# Reading a minibinder's interface with a STY0301 family protein

The surface this binder covers is a stretch of beta strands and their connecting loops, where aromatic and aliphatic side chains mix with charged ones. It belongs to a STY0301 family protein from the Telluria group. The binder is a mostly helical, 63-residue miniprotein.

Target sequence: MKAALLAIILASGAVQAEVIDCPAKNSGARLIGAGMFEGDGKQYELMGEPKMVRGGHDVRFGFSGGEVRWIACWYEPTTARWYRVSASARHCILKQRTVESRQVTASVQCK

Starting binder: MSPKARSPSASEKAREVLSRAKEEGLSPDEVLREIERVAEEMDKKSKAFFLLKAYSLLKALMQ

Predicted complex (target, then binder):
Amino acid sequence: MKAALLAIILASGAVQAEVIDCPAKNSGARLIGAGMFEGDGKQYELMGEPKMVRGGHDVRFGFSGGEVRWIACWYEPTTARWYRVSASARHCILKQRTVESRQVTASVQCK
Amino acid sequence: MSPKARSPSASEKAREVLSRAKEEGLSPDEVLREIERVAEEMDKKSKAFFLLKAYSLLKALMQ
């Protein structure tokens, strides 16, 4: 019953979901969208399963494993910031919204 | 793998259309027409994804 029980409880609490929030600004430029990509060279954009929702859209992604994956946060006019997705991620949901007067928010939650 | 002669993704096309529209000062009606024109050249799945991204960008950039 030893240390194994404690470790299970701690792991349970620490490994829920990874959330990556796109910063609203990048060197003064506004966030305009987000997407997911695959490959070491970020060469393949993933389509996923898109859905329109109030104020924006969601995109769901499912993975069988093995590939390097990225989140791109896009800024006016064509600049990207890149974030590496955990190799253990099996599902991600990208949530993008346009709120108040052209402000875009975007986040990706993976588990 | 051989040379990668890949088409721009639907999302990349959406960014390109909206970036060009902003640079050229197109009116919202002109942008909508251009979005529709580009969408008509796409297969059904890509069209849906393109339109979703293009409308999101339109709301962000021109409204």
């Amino acid at each position: 019953m030893k240390a194994a029980l404690l470790a299970i409880i701690l792991a349970s609490g620490a490994v829920q979901a990874e959330v990556i929030d796109c910063p609203a600004k990048n060197s003064g430029a506004r966030l305009i969208g987000a997407g997911m990509f695959e490959g070491d060279g970020k060469q393949y954009e993933l389509m996923g399963e898109p859905k329109m929702v109030r104020g924006g859209h969601d995109v769901r992604f499912g993975f069988s494993g093995g590939e390097v994956r990225w989140i791109a946060c896009w800024y006016e006019p064509t600049t990207a910031r890149w974030y590496r997705v955990s190799a253990s991620a099996r599902h991600c949901i990208l949530k993008q919204r346009t709120v108040e007067s052209r402000q875009v928010t975007a986040s990706v939650q993976c588990k | 793998m051989s040379p990668k002669a890949r088409s721009p993704s639907a999302s990349e096309k959406a960014r390109e259309v909206l970036s060009r529209a902003k640079e050229e000062g197109l009116s919202p009606d002109e942008v909508l027409r251009e979005i529709e024109r580009v969408a008509e050249e796409m297969d059904k799945k890509s069209k849906a994804f393109f339109l979703l991204k293009a409308y999101s960008l339109l709301k962000a950039l021109m409204q």

Nothing here is measured in a lab: all structures and mutation effects are computational predictions. Each mutant is built on the current lead, the best design so far, and compared with it. Mutations always refer to the binder.

## F49Y

What does a hydroxyl do on this helix 3 ring?

Result: F49Y is predicted to strengthen binding. The phenylalanine rests against target M47 and P50. Tyrosine keeps those contacts, reaches target V59, and both touches and hydrogen bonds to target E45. A ring with a polar tip seems to suit this partly greasy, partly acidic patch. The mutant becomes the current lead.

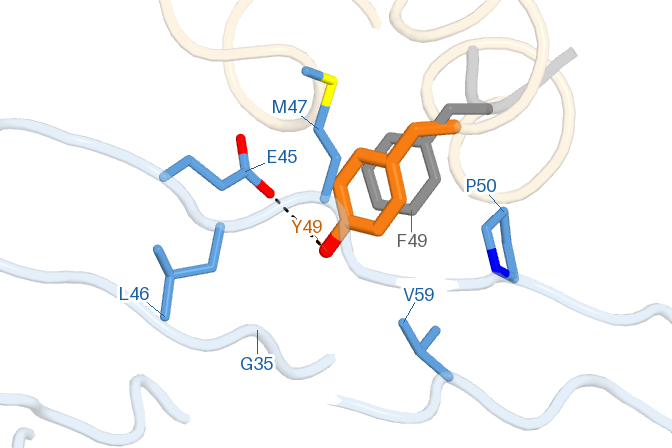
F49Y near target E45, M47, P50 and V59, with the old side chain gray, the new one orange and target residues blue. Each close-up shows one of several predicted models, with close polar atoms joined by dashes; a bond that most other predictions lack is treated as absent in the text.

## Y49W

How does tryptophan fare in the same spot?

Result: Predicted affinity is far lower. Tyrosine fits among target E45, M47, P50 and V59, whereas tryptophan yields no reliable docked structure. The double ring may be too bulky. Y49 stays.

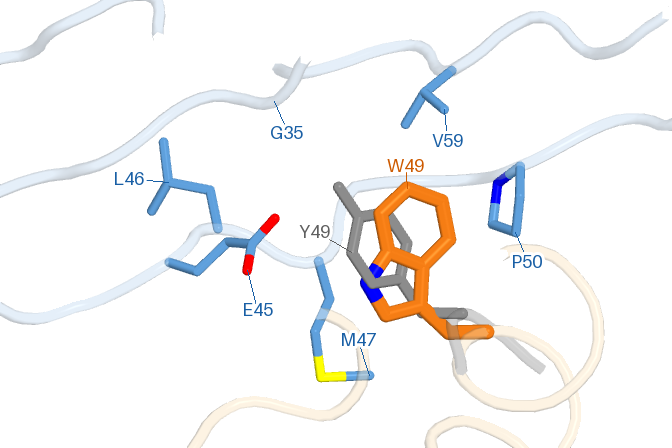
Y49W with target E45, M47, P50 and V59.

## K59S

What happens when a lysine late in helix 3 becomes serine?

Result: The mutation is predicted to weaken binding. Lysine lies against target T98, while serine only grazes target T98 and R102, probably for lack of reach. The lead keeps K59.

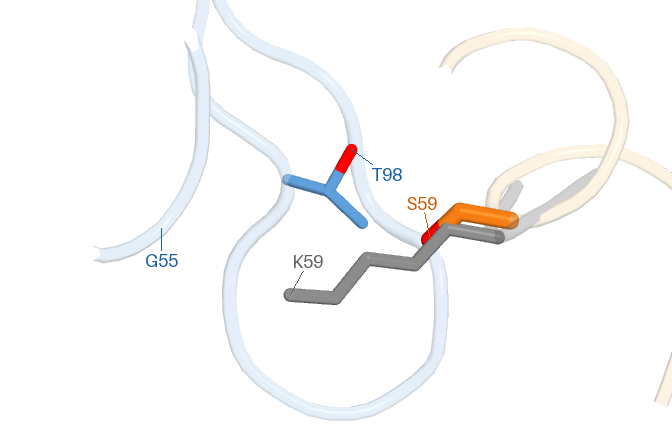
K59S beside target G55 and T98.

## S46P

What is the effect of proline early in helix 3?

Result: S46P is predicted to be damaging and is dropped. Both residues just brush target M47, so contacts do not explain the loss. Proline may disturb the local backbone.

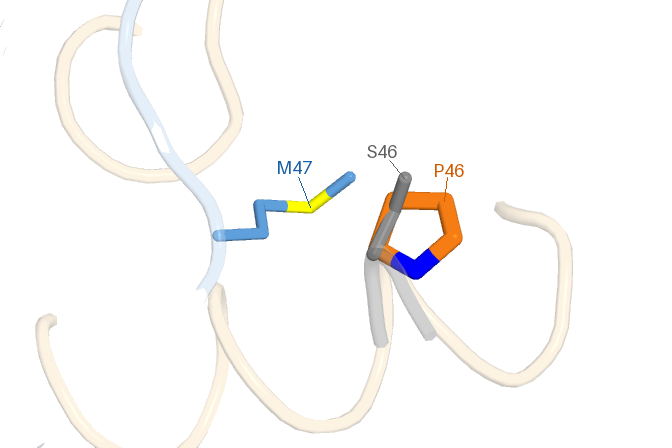
S46P next to target M47.

## R15E

How does reversing a charge on helix 1 play out?

Result: Predicted affinity falls sharply, and the lead is unchanged. Arginine leans on target W74, but with glutamate the binder has no dependable placement. A carboxylate is plausibly a poor partner for the electron-rich tryptophan ring.

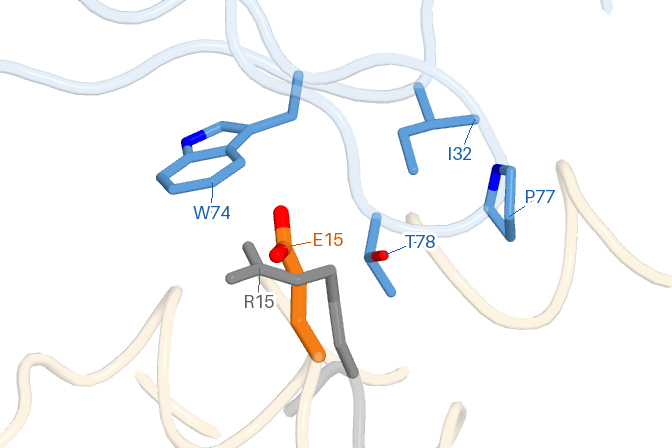
R15E with target I32, W74, P77 and T78.

## R15H

And what about histidine at that position?

Result: R15H is predicted to be tolerated, with binding about the same. Histidine keeps arginine's contact with target W74 and adds target I32, while binder L52 loses target P50. A flat group that lies against the tryptophan may be enough, even without a full positive charge. With no clear gain, R15 stays.

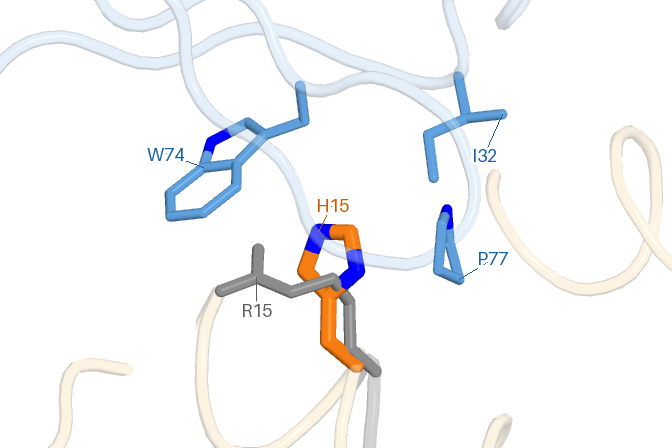
R15H with target I32, W74 and P77.

## S11H

What follows when a helix 1 serine becomes histidine?

Result: The mutation is predicted to be advantageous. Serine hydrogen bonds to target E45, whereas histidine settles against target I32 and W74. Binder S9 also lets go of target E45. Binder E12 now meets target W74, and binder R15 leaves that ring to hydrogen bond with the backbone of target P77. Covering the hydrophobic patch appears to outweigh the lost polar contacts. This is the new lead.

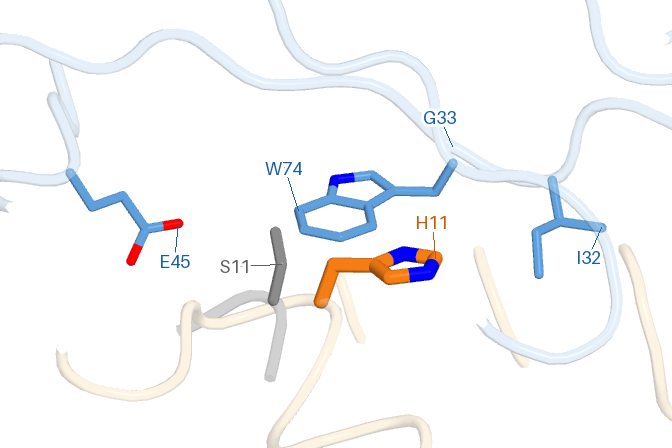
S11H among target I32, E45 and W74.

## A60D

How does an acid near the end of helix 3 behave?

Result: A60D is predicted to weaken binding greatly. Alanine makes a backbone hydrogen bond to target R30. Aspartate forms a salt bridge with that arginine, but also sits close to the negative charge of target E76, and binder K59 loses target T98. Repulsion may cost more than the salt bridge returns. A60 remains.

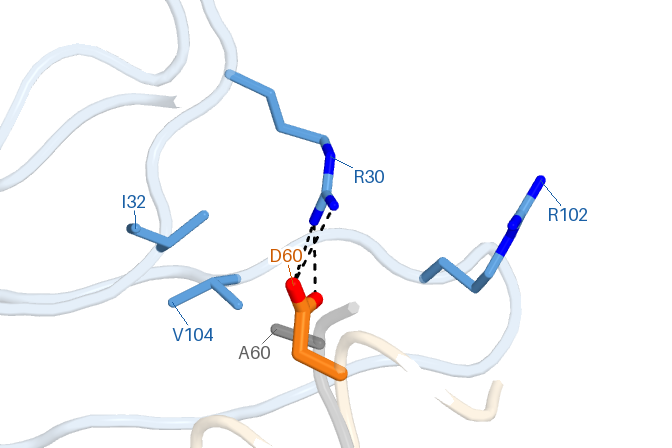
A60D with target R30, I32, R102 and V104.

## S2T, S7V and L52F

What do two mutations in the N-terminal tail and one in helix 3 do together?

Result: Predicted affinity is much higher, and all three enter the lead. The binder shifts its pose. Neither serine has a lasting target contact, but T2 nestles against target L46, M47 and F61 and hydrogen bonds to the backbone of target G62. V7 touches target F37 and pairs backbones with target Q43. Between them, binder P3 pairs with the backbone of target M47, and binder K4 forms a salt bridge with target E38.

At position 52, phenylalanine keeps leucine's contacts with target P50 and H57 and trades target M52 for V59. Threonine and valine favor extended backbones, which may help the tail lie along the target as an extra strand, but no single mutation can be credited.

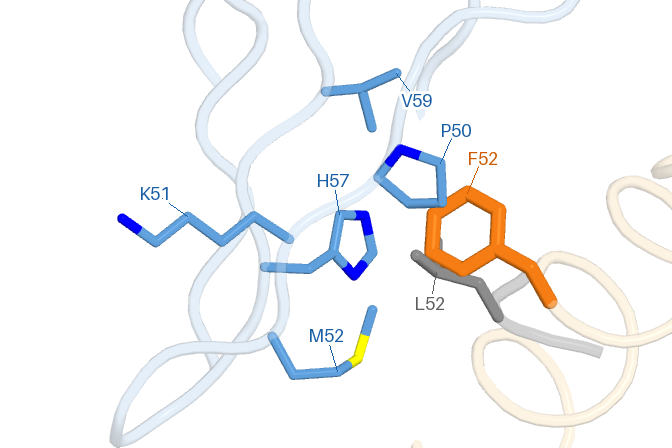
L52F with target P50, M52, H57 and V59.

## Y49F

What does removing the hydroxyl do in this new pose?

Result: Y49F is predicted to be severely damaging. Both rings touch target E45 and M47, with phenylalanine meeting target L46 in place of G48. The pose moves, and binder T2 loses target L46, M47 and F61. Tyrosine shows no hydrogen bond to the target in the current lead, so its contacts do not fully explain the preference. Y49 is kept.

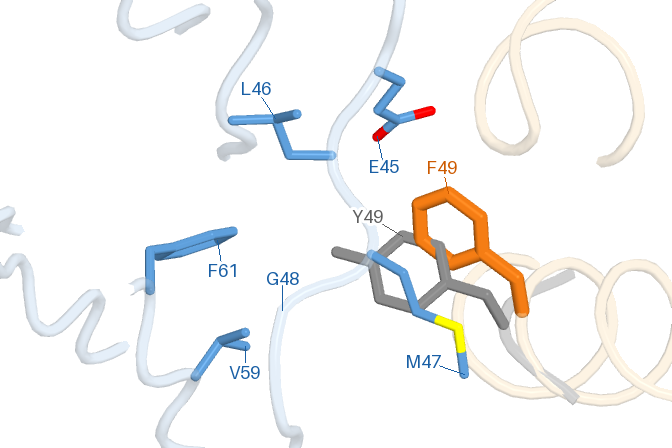
Y49F with target E45, L46, M47 and G48.

## S9D

How does aspartate fare in the loop before helix 1?

Result: Binding is predicted to be far weaker, so S9 stays. Serine tucks against target F37 and E45, while aspartate hardly reaches E45, perhaps because the acids repel. Binder V7 also loses target F37, and binder T2 loses target F61.

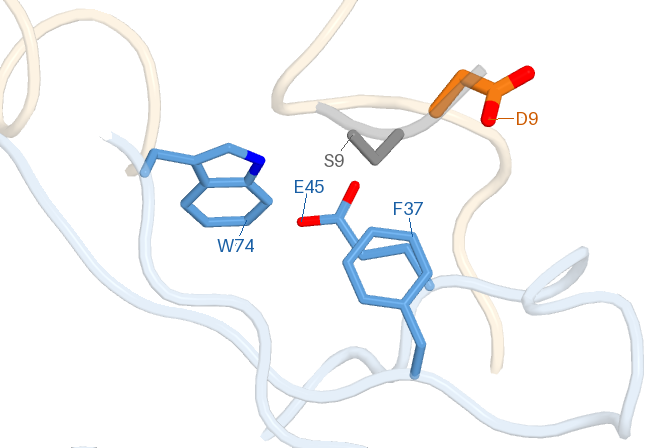
S9D near target F37, E45 and W74.

## T2Q, P3M and R6L

What comes of changing three tail residues at once?

Result: The combination is predicted to weaken binding and is not kept. T2 and P3 hold the target backbone at G62 and M47, but Q2 and M3 find no stable partner. L6 touches target Q43 where arginine touches target Y44, and binder A5 loses its backbone pairing with target E45. The tail seems to peel away, though the blame cannot be divided among the mutations.

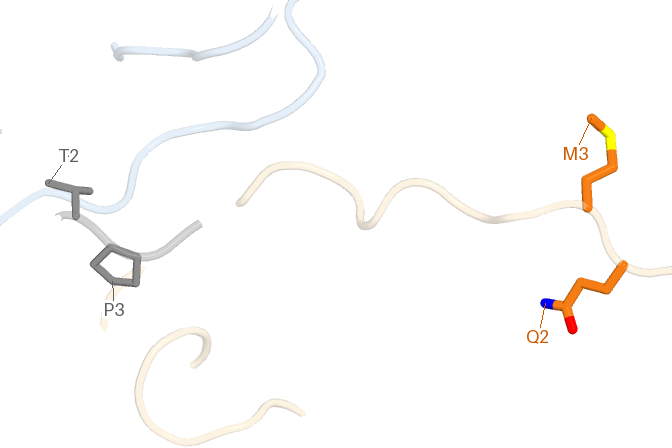
T2Q and P3M, with the old binder laid onto the new pose and no target residue close enough to draw.

## A5G, S46R and S56N

How does a glycine in the tail combine with two larger residues in helix 3?

Result: Predicted affinity drops steeply, and the lead stands. A5 pairs with the backbone of target E45 and touches target M47, while G5 holds neither. R46 gains a salt bridge to target E45 and lies against target M47, which serine only skims. N56 hydrogen bonds to target H57, where serine bonds to target Q96. The pose shifts and binder T2 loses its hydrophobic contacts. Glycine may loosen the strand, but its effect is not isolated.

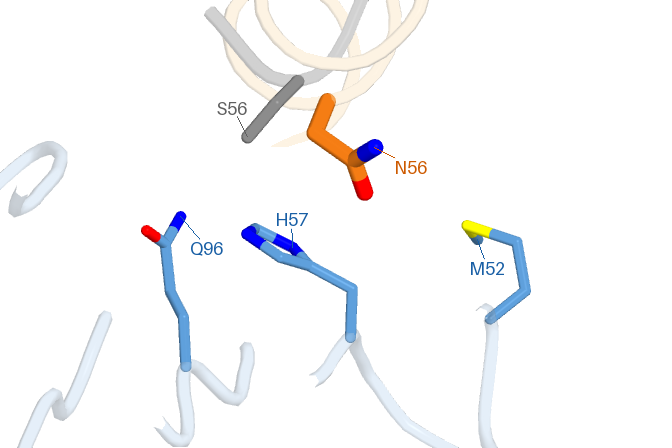
S56N with target M52, H57 and Q96.

## H11S

What happens if position 11 returns to serine in the current lead?

Result: The reversal is predicted to lower affinity. Serine regains hydrogen bonds to target E45 and touches target W74, but lacks histidine's contact with target I32. Binder R15 also loses its bond to the backbone of target P77. Ring packing again appears more valuable here, and H11 stays.

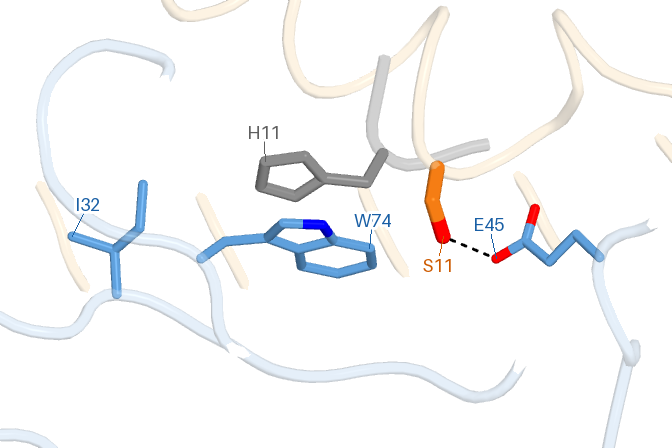
H11S with target I32, E45 and W74.

## K53I

What does a branched hydrophobe do in the middle of helix 3?

Result: K53I is predicted to be damaging. Lysine hydrogen bonds to the backbone of target A34, while isoleucine makes no persistent contact, and binder H11 loses target I32. A long side chain with a hydrogen bond donor seems useful here, so K53 remains.

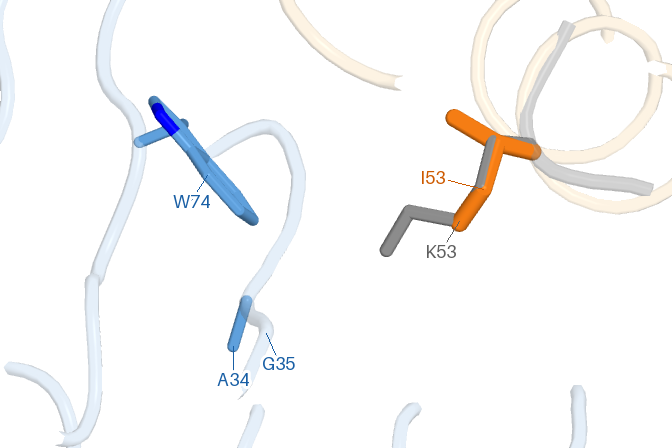
K53I near target A34, G35 and W74.

## S9R

How does arginine fare in the loop before helix 1?

Result: The mutation is predicted to weaken binding substantially and is discarded. Arginine gives up serine's contacts with target F37 and E45 and hydrogen bonds to the backbone of target K42 and Q43. The tail's pairing slips, with binder A5 now opposite target M47 and binder V7 opposite target E45, and binder T2 loses its hydrophobic partners. Since both charges fare badly, this position may need a small, neutral residue.

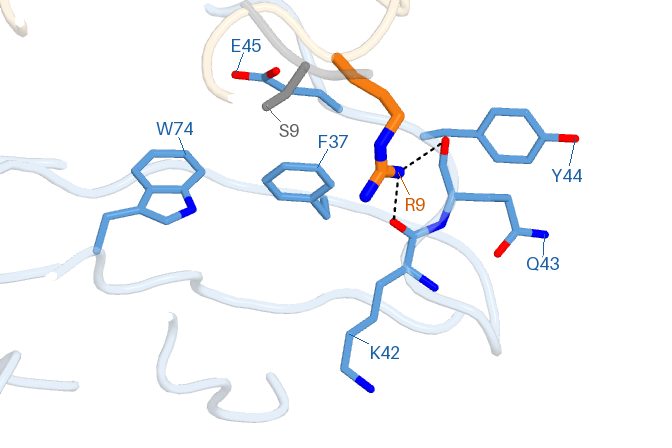
S9R with target F37, K42, Q43 and E45.

## The best design

The best design carries S2T, S7V, S11H, F49Y and L52F. Its modelled interface is confident, and its predicted binding is far stronger than that of the starting binder.

Final binder: MTPKARVPSAHEKAREVLSRAKEEGLSPDEVLREIERVAEEMDKKSKAYFLFKAYSLLKALMQ

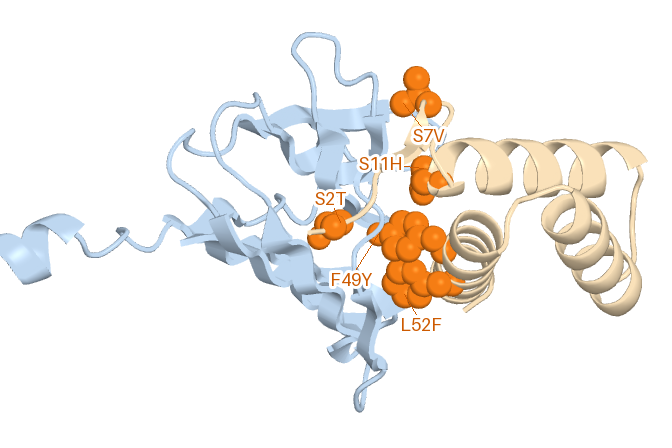
The final complex, with the target pale blue, the binder pale orange and side chains that differ from the start as orange spheres.

## What this target wants

The predictions favor a binder whose tail pairs with the target backbone at Q43, E45, M47 and G62. Binder T2, P3, A5 and V7 make those links, with compact side chains covering target F37, M47 and F61, although they are only tested in groups. A small, neutral S9 follows them.

On the helices, the predictions favor histidine at binder position 11 against target I32 and W74, and tyrosine at 49 by target E45 and M47. Binder F52, also untested alone, covers target P50, H57 and V59. Position 15 accepts arginine or histidine, and lysine is preferred at 53 for reaching the backbone of target A34. Lysine also outperforms serine at 59, in an earlier pose.

They argue against acids at binder positions 9, 15 and 60, arginine at 9, proline at 46, and tryptophan or phenylalanine at 49. Above all, they warn against changes that dislodge the tail, even when a new salt bridge appears elsewhere.